The target is a ricin B lectin domain-containing protein from Rhizoctonia solani.

Target sequence: MSGPVGPDQPQCSCSSQHNLAVSPGTYVIKNVMTGMVIDLYGGSPAEETVIDVCHYHGGSNQKWKLDPSGYGQHVILRSVSTSSYIWVPYRLGASEILTKSSNTPQQWDINKADRGFYISPVQYPEYVLDLFHGSNVEHAKIGLWKNLHADNQKWYFLPA

Starting minibinder sequence: NEAVEEFFRKLAILDREEMRSVLEAAKKNPEKYLSLILYFVGDEEEAKRVYERVIRFLEERLA

A model of the two together, with the target as the first chain:
């Protein structure tokens, strides 16, 4: 008759931070299709400032701090230049939702793609950040589109 | 169809430089741009029709 097995309990700290597809940090967010990066227009701290894409120039308005939101796998993305959030207005059914900055937090789910990641707002889980029509010019629009796995909907997170 | 309508709604809000960029890319590499359209419409014959419609739409706006 064996005696009871000793309670050799490994520390289980599995995982809430380890569930993040992209670890907390500061990133340049680069479109897989065009190579353009997410840019806070003019580095402005104003509410609802345009967030679009530009060629990388290294300014703090092209750098984004990713942190856990505190709920599940959701994250927040804030400008290094202004601390403003990447944000989308809440509108049921709106197909022309464009990214803006805000002092109001926006939670995102970041999920692996075959290359880079999809960036999905938690309130529109079937939608992702999309560089509309793959336009390859300064200040090309980013908005929400249903996830169709197209390359203009995929983003690299490059440590900065 | 709904996907095509959304595709054109989001094409219509582009500014002139964005439209020019899309038109140039579509003409320079039609097969790559058709592949992008095919993601949205899911049918090759419809994608070809949408491609032709995109070219006409953009040329008229940029004229």

Every structure and effect described here is a computed prediction, not a measurement.

In round 1, the binder variant with F7→Y and I13→V is dropped, as it is predicted to bind worse. In the first helix, F7 rests against target H133 and W145, and I13 against target F132. An added hydroxyl or a shortened side chain may suit this aromatic patch poorly, but the variant cannot be placed reliably.

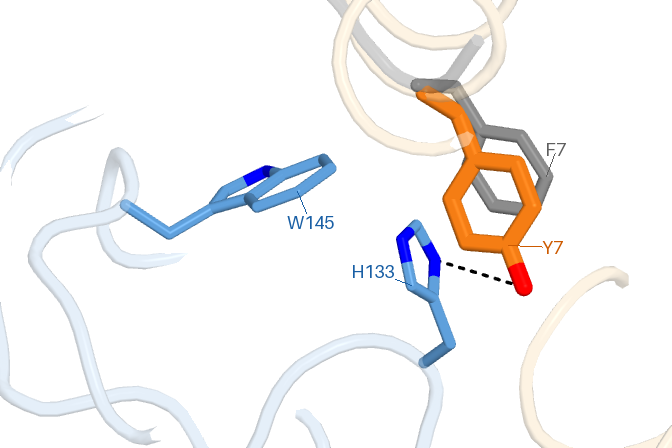
F7→Y beside target H133 and W145, with the old side chain gray, the new one orange and target residues blue. Dashes in these pictures mark polar contacts in a single prediction; the text follows the consensus of the predictions, so the two can differ.

Round 2 tries F7→T and S21→L. Predicted outcome: a large loss of affinity. Threonine removes the ring facing target H133 and W145. Leucine, in the second helix, cannot make serine's hydrogen bond to the backbone of target N136. Either loss could explain why no clear binding mode emerges.

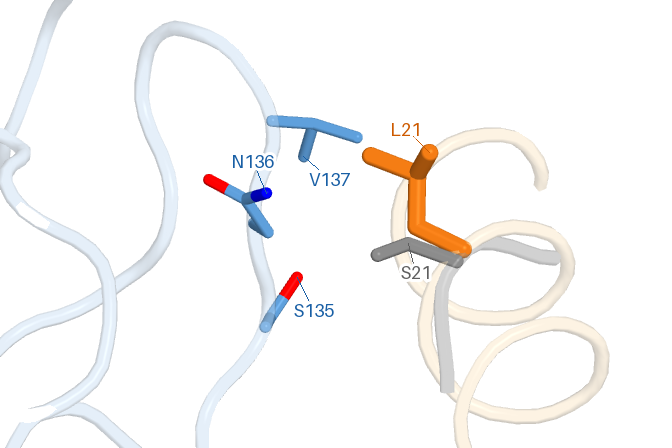
S21→L overlaid on the incumbent's pose, near target S135, N136 and V137.

In round 3, the expected effect of E6→L and K10→L on affinity is strongly detrimental. Both original residues touch target W145, while K10 also meets target F132 and hydrogen-bonds to the target backbone at S95 and L144. Leucine cannot supply those bonds, and the variant's position is uncertain.

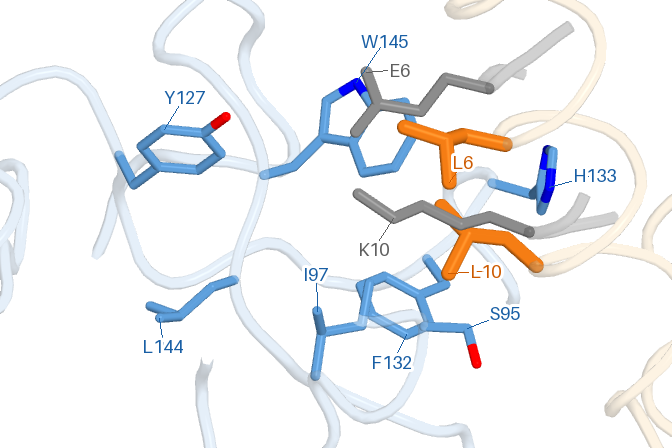
E6→L and K10→L with target residues including S95, F132, L144 and W145.

Relative to the incumbent, round 4's K10→V and Y33→S greatly weaken the modelled association, leaving no dependable pose. Binder Y33, in the third helix, only grazes target H133. Losing lysine's reach and charge is a plausible cause, though the two effects cannot be separated.

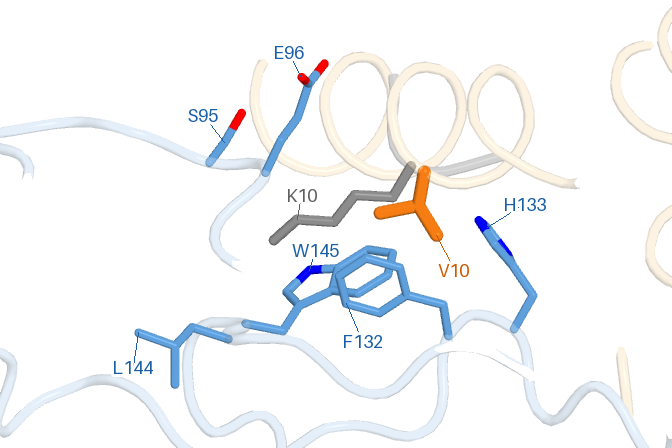
K10→V overlaid on the incumbent's pose, near target S95, F132 and W145.

Round 5's binder, with L14→F and L36→V, is a much weaker predicted hit. Loop residue L14 lies against target H133, while third-helix L36 brushes target M33, H133, A150 and N152. Enlarging one and shrinking the other may spoil the fit, but the new contacts are unresolved.

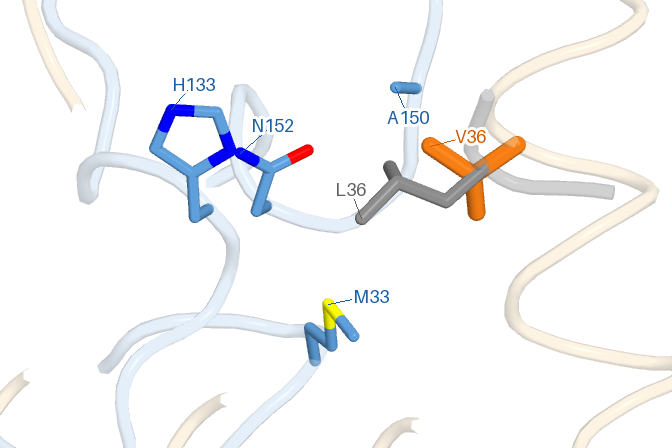
L36→V overlaid on the incumbent's pose, near target M33, H133, A150 and N152.

The K10→V and V22→E variant of round 6 is dropped, with far worse binding predicted and no settled placement. It again loses lysine's hydrogen bonds, and puts a charge where V22 meets target S135, which may be costly to bury.

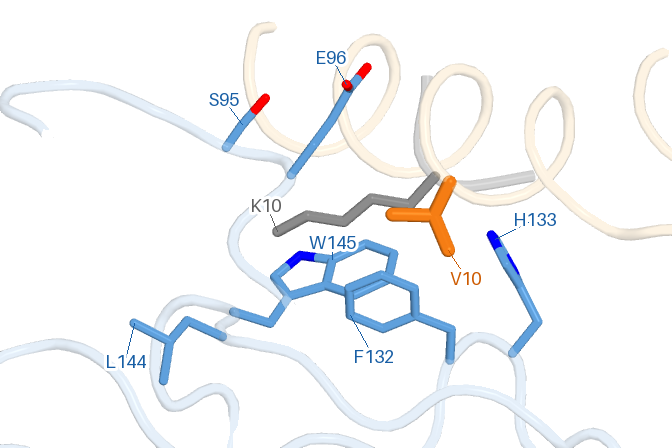
K10→V superimposed on the incumbent's pose, beside target F132, L144 and W145.

Round 7 tries A25→M and Y33→R. Predicted outcome: a gain of affinity. Second-helix A25 has no consistent target contact, whereas methionine reaches target S135 and N136. Arginine replaces tyrosine's glancing touch with a hydrogen bond to the backbone of target H133. Elsewhere, binder S21 gains a hydrogen bond to target N136, and binder E18 loses contact with target V137. Long, flexible side chains seem to suit this target loop, though neither earns the credit alone. Both carry forward.

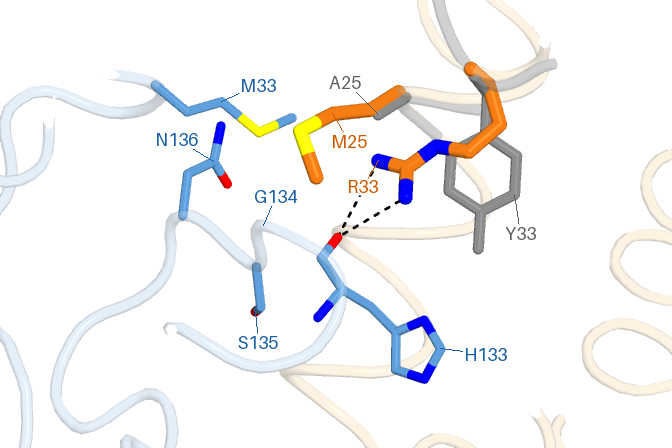
A25→M and Y33→R with target H133, G134, S135 and N136.

In round 8, the computed effect of L11→H and D15→S on affinity is strongly detrimental. Binder L11 holds target H133 through packing and a backbone hydrogen bond, while loop residue D15 skims target K141. A polar ring may be a poor replacement for leucine, but there is no trustworthy pose to check.

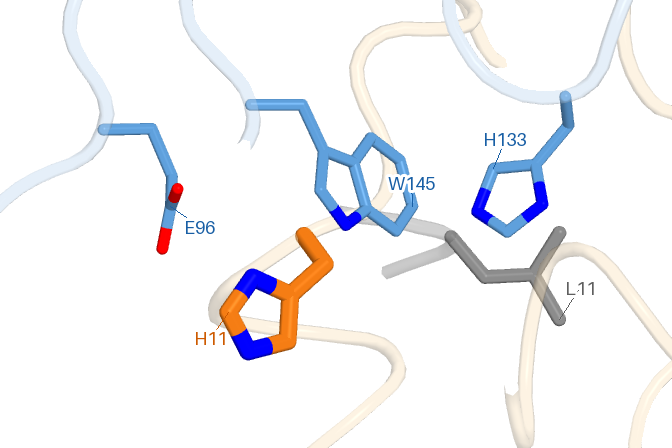
L11→H overlaid on the incumbent's pose, near target E96, H133 and W145.

Relative to the incumbent, F40→H in round 9 strengthens the predicted association and is kept. In the third helix, phenylalanine touches target W145 and L148, whereas histidine retains only L148. Meanwhile, binder I13 gains contact with target K141, and binder Y39 with target L148. The smaller, more polar ring may let the rest of the interface settle closer.

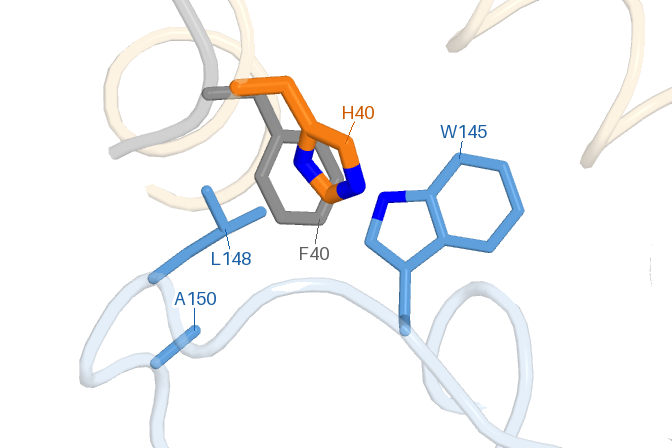
F40→H with target W145, L148 and A150.

Round 10's binder, with M19→F and N29→D, is a stronger predicted hit and becomes the incumbent. Neither position 19, in the second helix, nor 29, in the following loop, consistently touches the target before or after. Binder S21 gains a hydrogen bond to target S135, and binder E6 leaves target W145. The contacts offer no direct explanation, though an effect on the binder's own fold is possible.

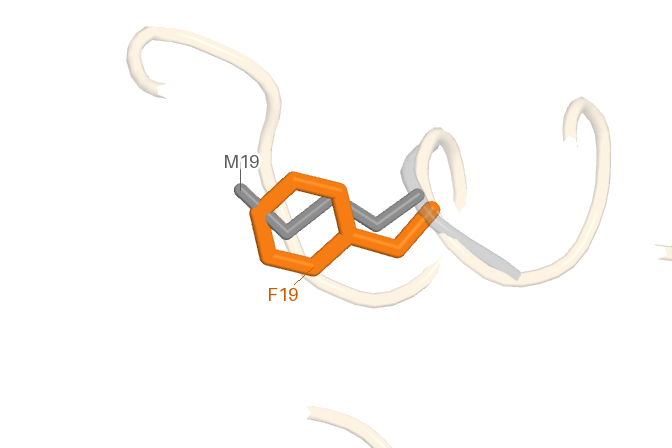
M19→F, with no target residue close enough to draw.

The K10→W and R33→N variant of round 11 is dropped, being predicted to bind far worse. By now, binder K10 forms a salt bridge with target D130 and lies along target F132, H133 and W145. Tryptophan lacks the charge, and asparagine may be too short for arginine's bond to the target H133 backbone. No convincing arrangement emerges.

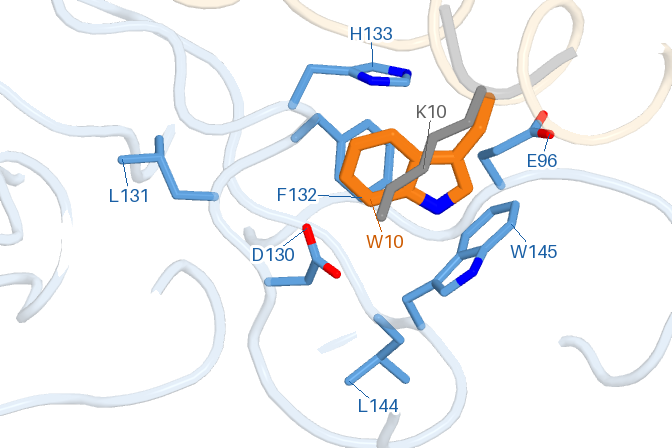
K10→W overlaid on the incumbent's pose, near target D130, F132, H133 and W145.

Round 12 tries K10→R alone. Predicted outcome: a large loss of affinity. Arginine contacts target I97, F132 and W145 and hydrogen-bonds to the backbone of target L144, but loses the D130 salt bridge and the H133 contact. Positive charge apparently is not enough, since the longer, flat-tipped side chain delivers it elsewhere.

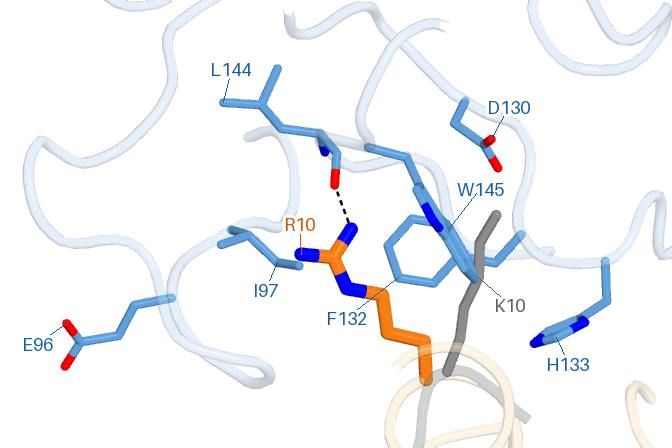
K10→R with target I97, D130, F132, L144 and W145.

In round 13, the expected effect of F7→Y and S21→F on affinity is strongly detrimental, and the pose is uncertain. Binder F7 leans on target H133, while binder S21 hydrogen-bonds to target S135 and N136. Phenylalanine at 21 has no hydroxyl and may crowd that loop, though tyrosine at 7 could also contribute.

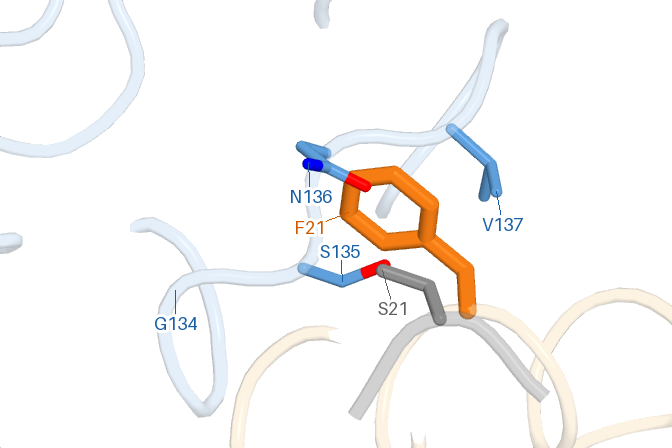
S21→F overlaid on the incumbent's pose, near target G134, S135, N136 and V137.

Relative to the incumbent, round 14's L11→I and D15→F sharply weaken the modelled association. Binder D15 now forms a salt bridge with target K141, which phenylalanine cannot make. Isoleucine, branching nearer the backbone, may also fit poorly against target H133. The variant's own contacts remain unclear.

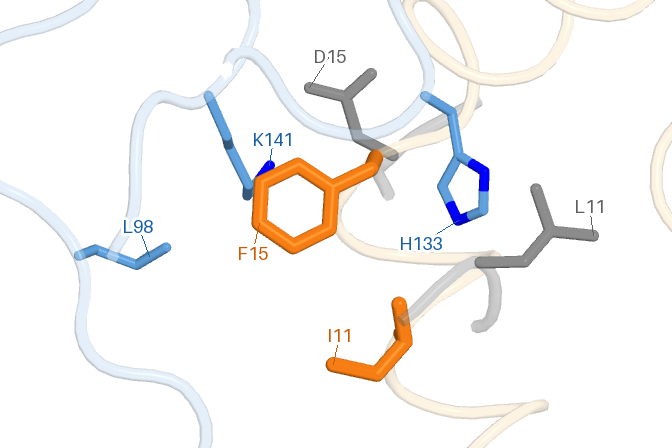
L11→I and D15→F overlaid on the incumbent's pose, near target L98, H133 and K141.

Round 15's binder, with K10→A and M25→R, is a much weaker predicted hit. Alanine still touches target H133 and W145 but loses D130 and F132. Arginine keeps contact with target N136 and hydrogen-bonds to the backbone of target G134. Binder E6 regains target W145, while binder S21 loses its bond to target S135 and binder Y39 leaves target L148. The missing salt bridge echoes round 12, although either substitution may contribute.

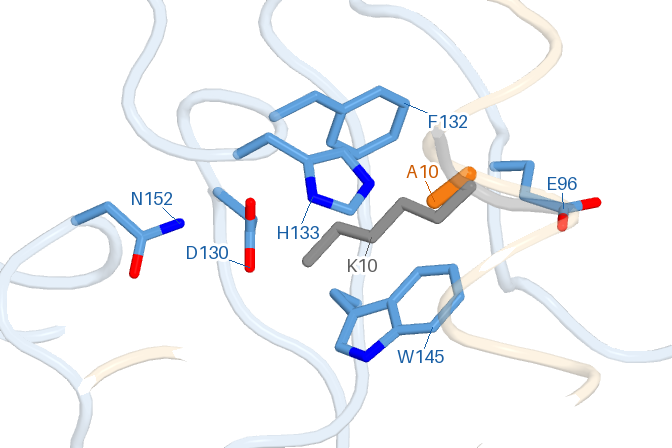
K10→A with target D130, F132, H133 and W145.

The H40→F variant of round 16 is dropped, with far worse binding predicted. Histidine rests on target L148, and restoring phenylalanine leaves the binder without a reliable placement. This agrees in direction with round 9. Earlier designs do adopt a clear pose with F40, however, so its cost probably depends on the surrounding sequence.

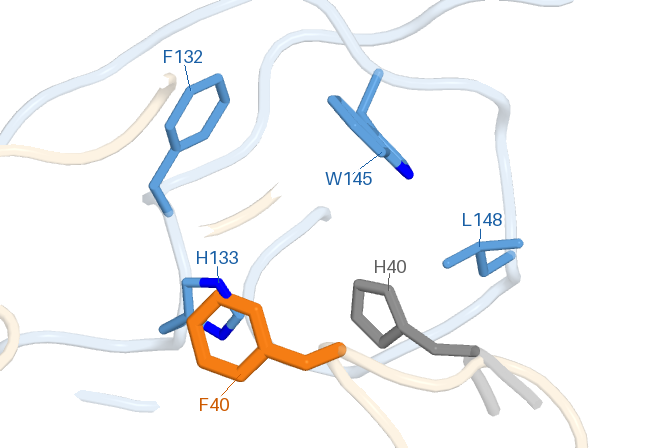
H40→F overlaid on the incumbent's pose, near target W145 and L148.

Round 17 tries L11→F and S21→T. Predicted outcome: a large loss of affinity. Phenylalanine preserves leucine's contacts with target H133, but threonine merely touches target N136, without serine's hydrogen bonds. The binder gains contacts with target V137 and M33, while its E18 leaves target A140 and its Y39 leaves target L148. Threonine's extra methyl may misdirect the hydroxyl, though added bulk at 11 could also matter.

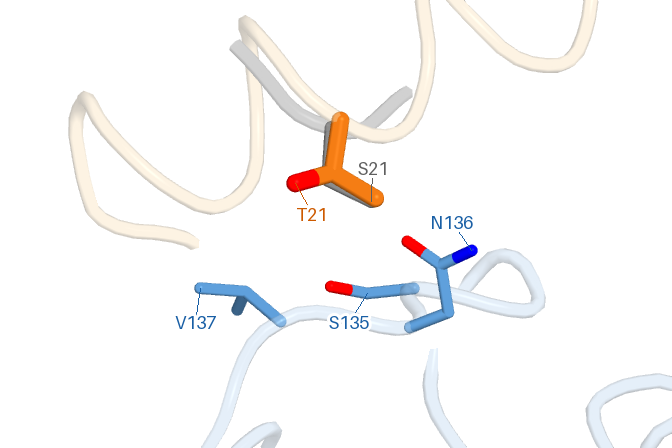
S21→T with target S135, N136 and V137.

The best design is the incumbent from round 10, carrying M19→F, A25→M, N29→D, Y33→R and F40→H. It is predicted to bind far better than the start, with a confidently modelled interface.

Final sequence: NEAVEEFFRKLAILDREEFRSVLEMAKKDPEKRLSLILYHVGDEEEAKRVYERVIRFLEERLA

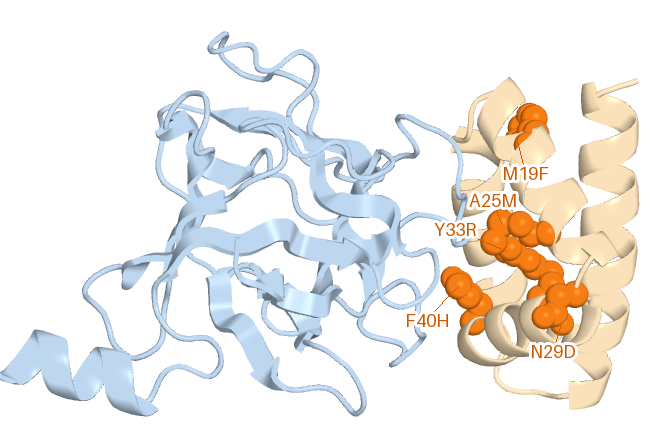
The whole final complex, with the target pale blue, the binder pale orange and side chains that differ from the start as orange spheres.

The predictions favor a binder that grips the target loop from F132 to N136. Hydrophobic binder residues F7, L11, L14 and L36 surround target H133, with I13 against target L98 and F132. Binder S21 supplies a small hydroxyl, while M25 and R33, favored as a pair, provide long side chains for packing and a hydrogen bond to the target backbone.

Around that loop, the predictions favor lysine at binder position 10, reaching past aromatic rings to target D130. Acidic binder residues D15 and E18 pair with target K141, and binder Y39 and H40 cover target L148, although E18 and Y39 are never varied. Binder F19 and D29 appear to help indirectly as a pair.

The clearest things to avoid are replacing K10, even with arginine, and restoring phenylalanine at 40. Paired substitutions also argue, less decisively, against enlarging S21, removing the charge at 15 or reshaping the hydrophobic side chains around target H133.